Designing a nanobody against a bacterial HicA toxin

This site asks a binder to cover greasy side chains while satisfying the charged and polar groups among them, on a surface made of helix, strand and loop. The target is a HicA family toxin from a bacterial type II toxin-antitoxin system.

Target sequence: MKLPRDLGGVELARLLCKHFGYRQVNQEGSHMILQTDAPRSHRLSVPAHPVLRPGTLNAILRAVADAKGIAKEDILRHL

Starting nanobody: QVQLQESGGGLVQAGGSLRLSCAVSGSFLSILFMDWYRQAPGKQRELVASLWSEDNAYYADSVKGRFTITRDNAKNTVYLQMNSLKPEDTAVYYCHAKIYLHGGRRRRVSYWGQGTQVTVSS

The predicted pose of the binder on its target:
């Protein structure tokens, strides 16, 4: 599944909080700081860019996939 | 068809306040989230505030503590309360919504208002 070219940071943060057990715990500059405690504690920084660069998007998706024990495709299906 | 209509812009002295409104009308399945952007002359459009979930908002550092985004879900309307306005807040303010349209296949689409001018004089 190809990475979307039009996904913004706010939209990604919303998806992660709604479907993948994250919550916003802080904002640091232009970054939303998200936290999950299951299956283990994981803290994630998502920039509030209108459109995420492909490298940044891929890095965030890999971090979530690793933290949740899922594939990137499982995350992207919620778009 | 979906339309976004901004209102509430205008000319105000530094230190003053304005409240922007943006109403969504038309035929759609649901609104995912709503934002405010602004664009000053010679600058790129920037995200000012987003109410991206029921309990979560984002604010640009330049407006944090002065601007508040709120939403009236019954009216499909988002508001931006702008307090302690500064000349550097002068810009065209754009409402943005990400919306799921009606149809068999889910499609998320961005809609933008035409913009409302905010001018803050010193």
């Amino acid at each position: 599944m190809k990475l979307p070219r039009d996904l913004g940071g706010v939209e990604l943060a919303r998806l992660l909080c709604k479907h993948f057990g994250y919550r916003q715990v802080n904002q640091e500059g232009s970054h939303m700081i998200l936290q999950t405690d299951a299956p283990r504690s994981h803290r994630l920084s998502v920039p509030a860019h209108p459109v995420l660069r492909p490298g940044t998007l891929n890095a965030i998706l890999r971090a979530v996939a690793d933290a949740k024990g899922i594939a990137k495709e499982d995350i992207l299906r919620h778009l | 068809q979906v339309q976004l209509q901004e209102s509430g812009g205008g000319l105000v002295q530094a230190g003053g306040s304005l409240r922007l409104s943006c109403a969504v009308s038309g035929s759609f399945l649901s609104i995912l989230f709503m934002d405010w952007y602004r664009q000053a002359p010679g600058k790129q459009r920037e995200l000012v505030a987003s109410l991206w979930s029921e309990d979560n908002a984002y604010y640009a550092d330049s407006v944090k503590g002065r601007f508040t985004i709120t939403r009236d879900n019954a009216k499909n309307t988002v508001y931006l309360q702008m307090n302690s306005l500064k000349p550097e807040d002068t810009a065209v303010y754009y409402c943005h919504a990400k919306i799921y349209l009606h149809g068999g296949r889910r499609r998320r689409v961005s809609y933008w208002g035409q913009g409302t001018q905010v001018t803050v004089s010193s």

All structures and binding outcomes here are computed, and none has been measured. Numbering runs sequentially along each chain, without an antibody scheme. Each variant is compared with the parent, the best design so far, which changes only where stated. Mutations are always in the binder.

1. Problem: In CDR1, Phe33 rests against the target's helical Val10, Glu11 and Arg14. Does Phe33His reduce predicted affinity? Solution: No, it leaves it about the same. Histidine keeps Val10 and Glu11 but not Arg14, and some contacts elsewhere lapse. A more polar ring seems an adequate substitute.

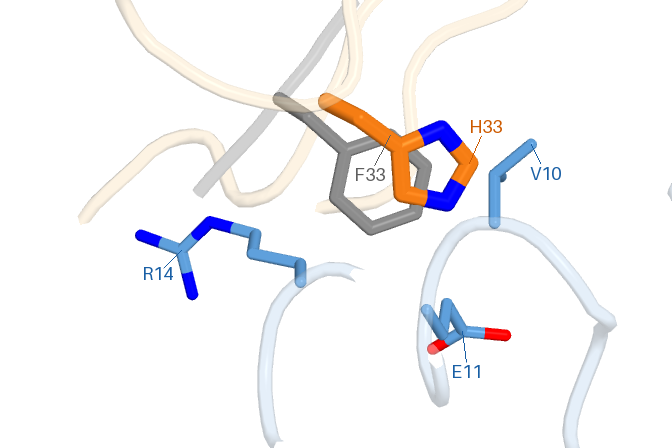
Phe33His beside the target's Val10, Glu11 and Arg14, with the old side chain gray, the new one orange and target residues blue. Only one of the repeated predictions is pictured each time, with dashes for its possible hydrogen bonds; the description keeps to bonds found in a majority of the models.

2. Problem: Leu32 in CDR1 lies against the target's Arg14 and makes a backbone hydrogen bond to it. Does Leu32Asp increase predicted binding, decrease it or leave it unchanged? Solution: It decreases it greatly. The model cannot place the binder reliably. Opposite charge is apparently no replacement for a nonpolar side chain beside this arginine.

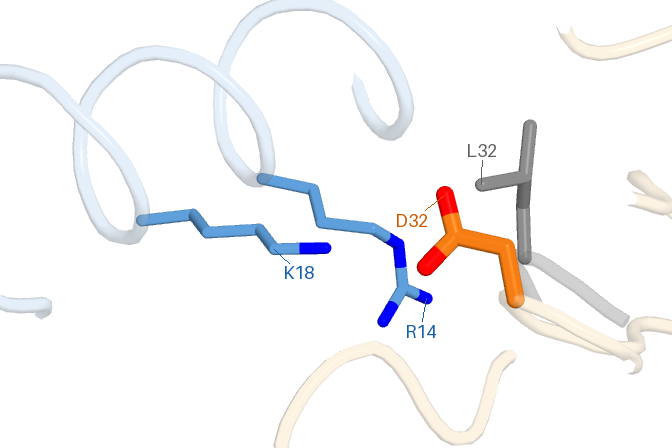
Leu32Asp with the target's Arg14 and Lys18.

3. Problem: Tyr58 in CDR2 covers the target's Gln27, Ser30 and Ala48. Does Tyr58Asn weaken predicted binding? Solution: Yes, it does. Asparagine only grazes the target's Gln24, and contacts shift elsewhere. The short amide probably cannot span the surface that the ring covers.

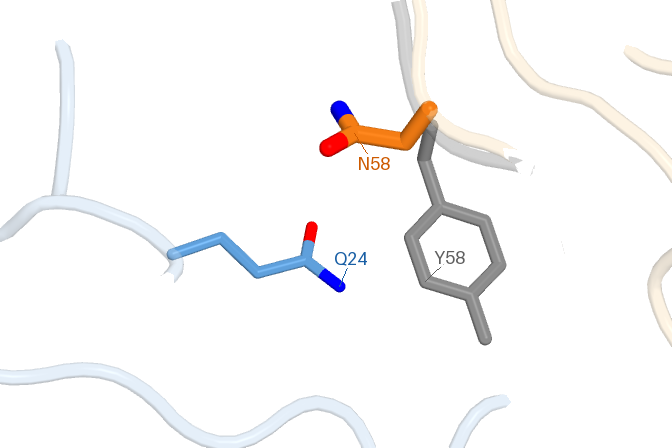
Tyr58Asn near the target's Gln24, with the old binder laid onto the new pose.

4. Problem: Does Leu32Ala, which shortens the leucine lying against the target's Arg14, reduce predicted affinity? Solution: Yes, sharply. No dependable binding arrangement emerges. Alanine adds no charge, so the shared loss with aspartate suggests that leucine's nonpolar bulk matters, perhaps also for shaping CDR1.

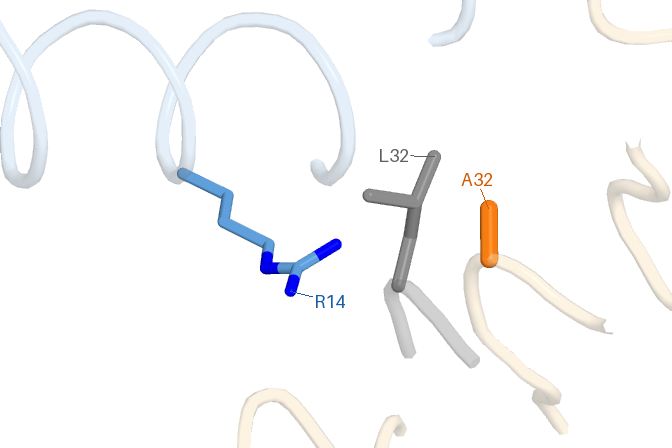
Leu32Ala with the target's Arg14.

5. Problem: Trp52 in CDR2 touches the target's Val10, Ala13, Arg14, Cys17, Gln24 and Met32. How would you classify predicted binding after Trp52Tyr: increased, decreased or unchanged? Solution: Increased, and this variant becomes the parent. Tyrosine gives up Cys17, keeps the rest and hydrogen-bonds to Gln24. The binder's Asn56 and the backbone of its Ala57 also engage Gln24. Tyrosine likely suits a nonpolar patch with a polar rim.

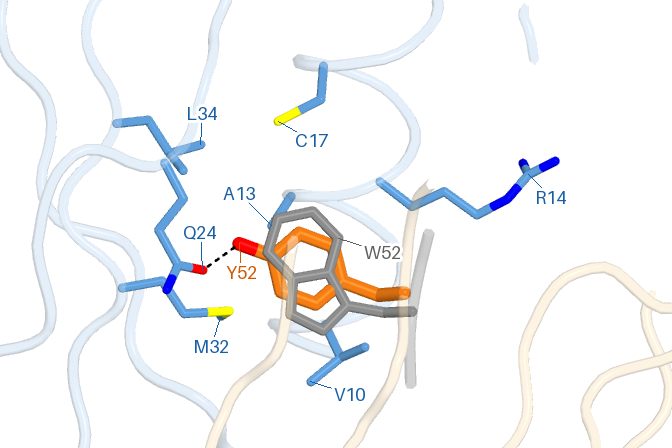
Trp52Tyr among the target's Val10, Ala13, Arg14, Cys17, Gln24 and Met32.

6. Problem: Tyr52 now covers the target's Val10, Ala13, Arg14 and Met32 and hydrogen-bonds to Gln24. Does Tyr52Leu weaken predicted binding? Solution: Yes, greatly. Leucine touches only Gln24 and Met32, and CDR1 loses helix contacts too. It seems too small to bridge helix and strand as the aromatic rings do.

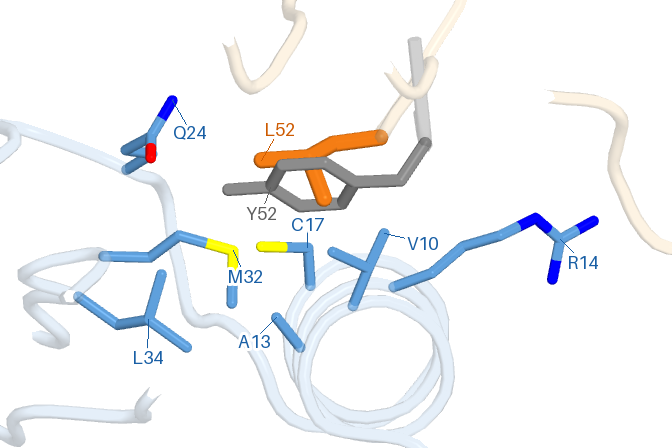
Tyr52Leu among the target's Val10, Ala13, Arg14, Gln24 and Met32.

7. Problem: Tyr100 in CDR3 just brushes the target's His78 and Leu79. Does Tyr100Leu reduce predicted affinity? Solution: No, it stays much the same. Leucine makes no lasting contact, while the binder's Arg108 picks up Leu79. This peripheral ring probably contributes little.

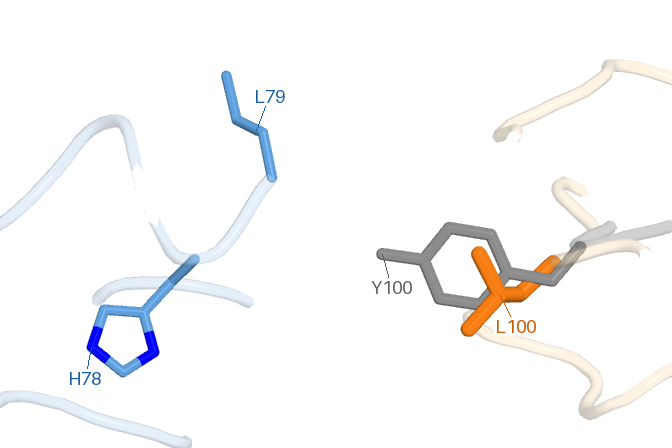
Tyr100Leu near the target's His78 and Leu79.

8. Problem: In the current parent, Tyr58 touches the target's Met32 as well as Gln27, Ser30 and Ala48. Is predicted binding increased, decreased or unchanged by Tyr58Asn here? Solution: Greatly decreased. The binder's placement becomes uncertain. The penalty exceeds that in the starting design, possibly because this parent leans more on the ring.

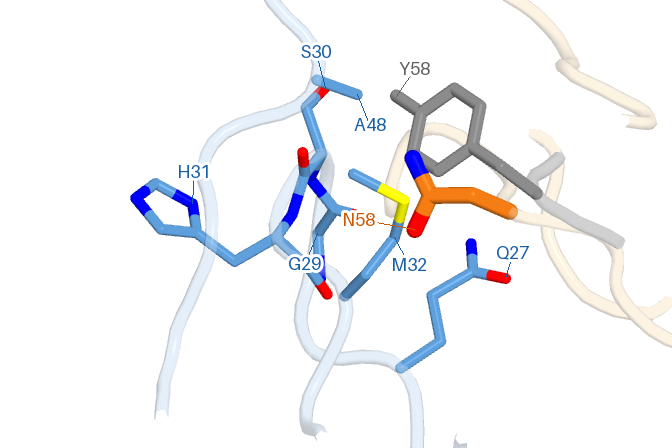
Tyr58Asn with the target's Gln27, Ser30, Met32 and Ala48.

9. Problem: Tyr59 in CDR2 makes a backbone hydrogen bond to the target's Gln27. Does Tyr59His weaken predicted binding? Solution: No, binding looks unaffected. Histidine retains the bond, which plausibly depends little on the side chain.

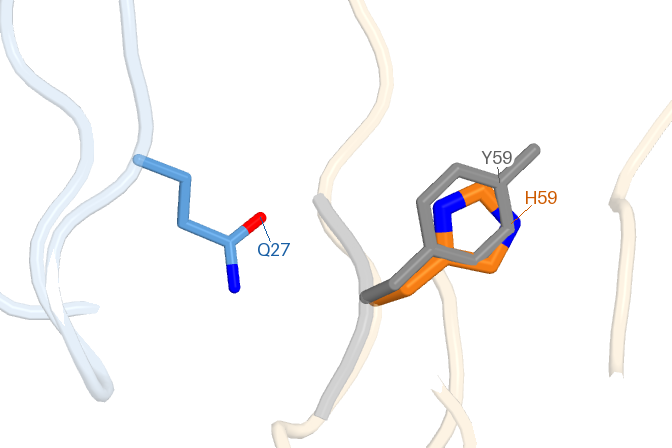
Tyr59His beside the target's Gln27.

10. Problem: Tyr52 spans the target's Val10, Ala13, Arg14, Gln24 and Met32. Does Tyr52Arg reduce predicted affinity? Solution: Yes, severely. The model finds no convincing complex. Arginine would bring positive charge onto a largely nonpolar patch beside Arg14, probably a poor exchange for the ring.

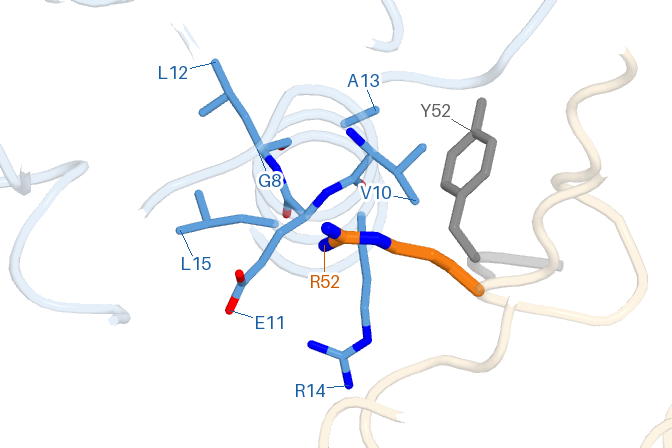
Tyr52Arg with the target's Val10, Glu11, Ala13 and Arg14, the variant laid onto the parent's pose.

11. Problem: Tyr52Ile puts a branched side chain in place of the ring that links the target's helix to Gln24 and Met32. Is predicted binding increased, decreased or unchanged? Solution: Decreased. Isoleucine holds Val10, Ala13 and Met32 but misses Arg14 and Gln24, and the binder's Ala57 loses its hydrogen bond. Keeping some helix contact may explain why it costs less than leucine.

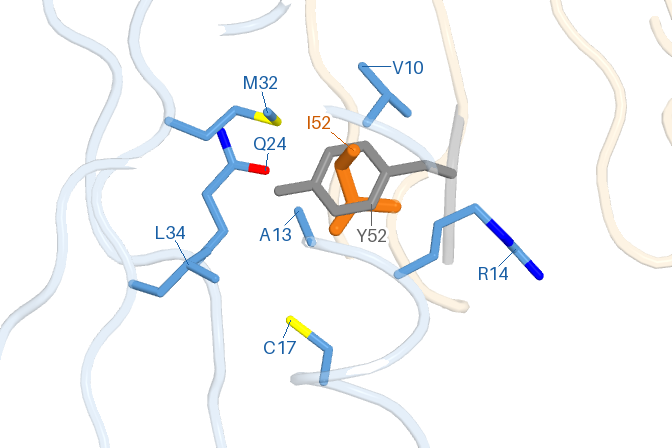
Tyr52Ile among the target's Val10, Ala13, Arg14, Gln24 and Met32.

12. Problem: Phe33 sits against the target's Val10, Glu11 and Arg14. Does Phe33Asn weaken predicted binding? Solution: Yes, it does. Asparagine only skims Val10 and Glu11. Since histidine is tolerated in the starting design, the likely requirement is a ring's breadth more than strict hydrophobicity.

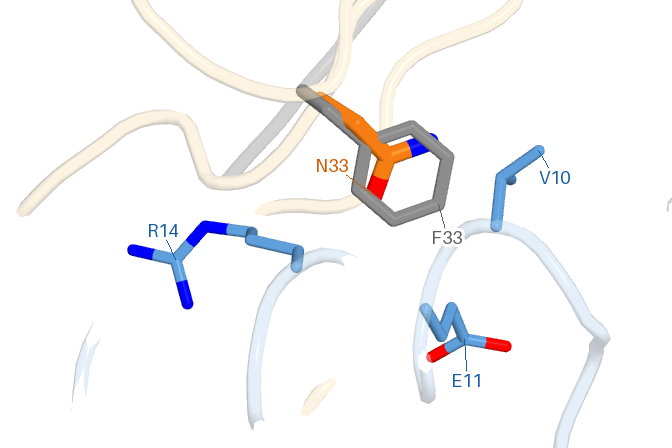
Phe33Asn beside the target's Val10, Glu11 and Arg14.

13. Problem: Lys98 in CDR3 lies along the target's Glu11 and forms a salt bridge with it. Does Lys98His reduce predicted affinity? Solution: Yes, by a wide margin. Histidine has no persistent contact, and the binder's Arg108 loses its salt bridge to the target's Asp6. Shorter and mostly uncharged, histidine seems ill suited to this acidic patch.

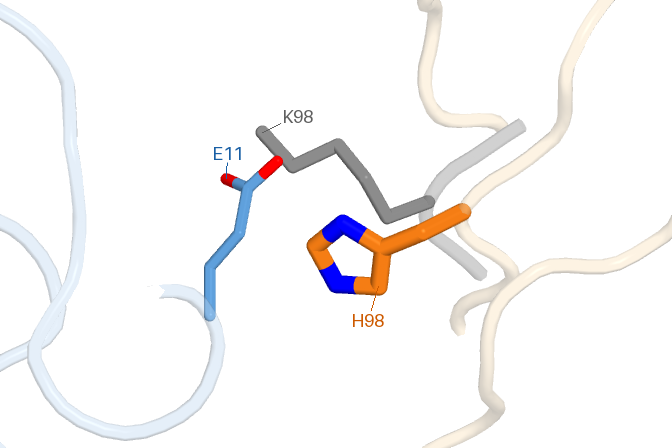
Lys98His near the target's Glu11.

14. Problem: Tyr58 covers the target's Gln27, Ser30, Met32 and Ala48. Where does Tyr58Leu leave predicted binding: increased, decreased or unchanged? Solution: Decreased. Leucine keeps Gln27 and Met32 but loses Ser30 and Ala48. Nonpolar bulk appears to do part of tyrosine's job, without its reach.

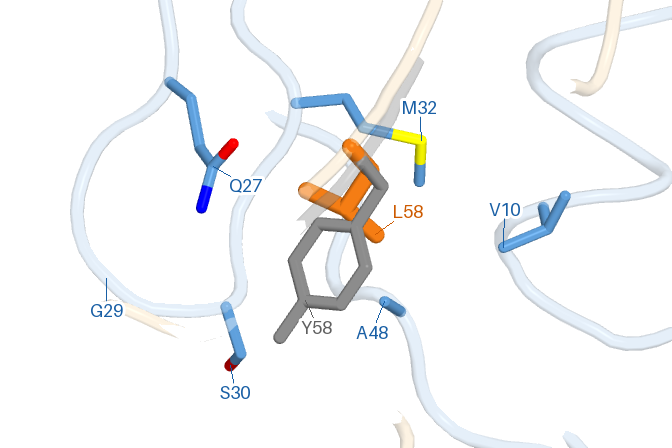
Tyr58Leu with the target's Gln27, Ser30, Met32 and Ala48.

15. Problem: Does Tyr58His, which changes the ring over the target's Gln27, Ser30, Met32 and Ala48, weaken predicted binding? Solution: Yes, greatly. The modelled complex is no longer reliable. A ring alone seems insufficient: on this parent, polar histidine and asparagine both fare worse than leucine, suggesting a need for nonpolar surface as well as size.

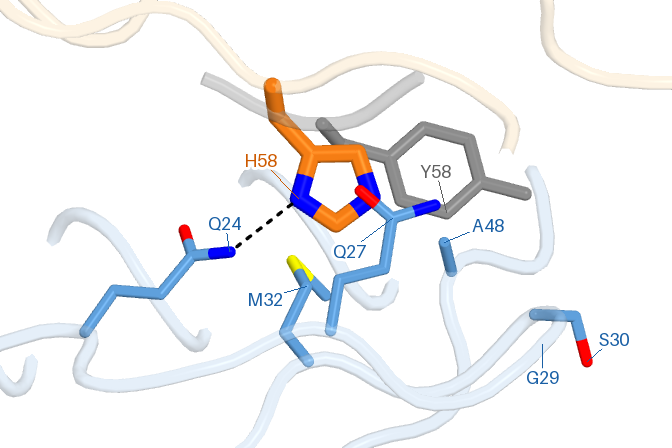
Tyr58His with the target's Gln27, Ser30, Met32 and Ala48.

16. Problem: Arg108 in CDR3 forms salt bridges with the target's Asp6 and Glu11. Does Arg108Met reduce predicted affinity? Solution: Yes, steeply. The model cannot settle on a trustworthy placement. Methionine is long but neutral, so losing the charge is the likely cause.

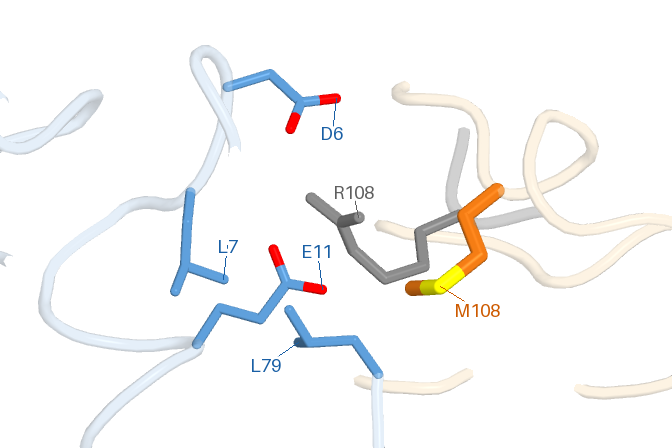
Arg108Met with the target's Asp6, Leu7, Glu11 and Leu79, the variant laid onto the parent's pose.

17. Problem: Asn56 in CDR2 rests against the target's Gln24. Is predicted binding increased, decreased or unchanged by Asn56Gly? Solution: Increased, and this variant becomes the parent. Glycine hardly meets Gln24, and the binder's Tyr52 keeps its hydrogen bond there but loses its packing. The binder's Lys64 gains a hydrogen bond to the target's Gln27 backbone, and its Arg108 reaches Leu79. These contacts do not clearly explain the gain; glycine may let the loop settle more comfortably.

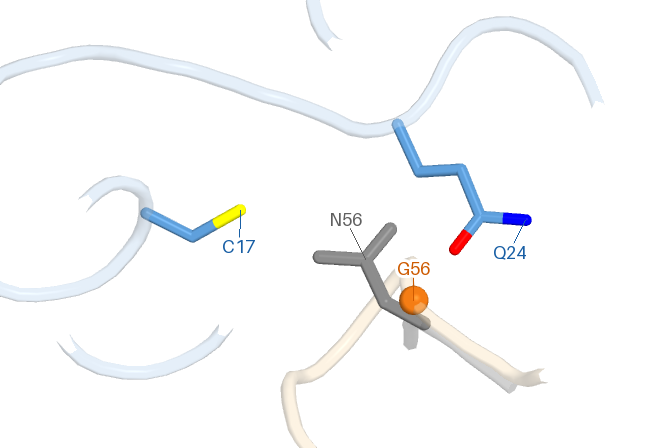
Asn56Gly near the target's Cys17 and Gln24.

The best design overall carries Trp52Tyr + Asn56Gly. It is predicted to bind far better than the starting nanobody, with a confidently modelled interface.

Final sequence: QVQLQESGGGLVQAGGSLRLSCAVSGSFLSILFMDWYRQAPGKQRELVASLYSEDGAYYADSVKGRFTITRDNAKNTVYLQMNSLKPEDTAVYYCHAKIYLHGGRRRRVSYWGQGTQVTVSS

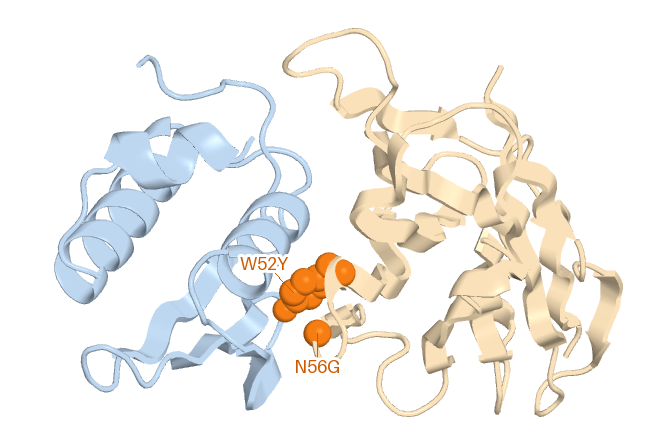
The final complex, with the target pale blue, the binder pale orange and the changes from the start, Trp52Tyr + Asn56Gly, as orange spheres.

For this target, the predictions favor an interface carried by CDR2 aromatics, CDR1 packing and CDR3 charge. Binder position 52 prefers tyrosine, which covers the target's Val10, Ala13, Arg14 and Met32 while hydrogen-bonding to Gln24. Position 58 also prefers tyrosine, stretching across Gln27, Ser30, Met32 and Ala48. Against the target's helix, the predictions favor leucine at binder position 32 and a ring at 33. The target's acidic Asp6 and Glu11 call for long, positive side chains, here the binder's Lys98 and Arg108. Glycine is favored over asparagine at 56, while 59 and 100 tolerate the substitutions tried.

The predictions argue against aliphatic or charged replacements at 52, smaller side chains at 58, alanine or aspartate at 32, a short amide at 33, and removing the positive charge at 98 or 108.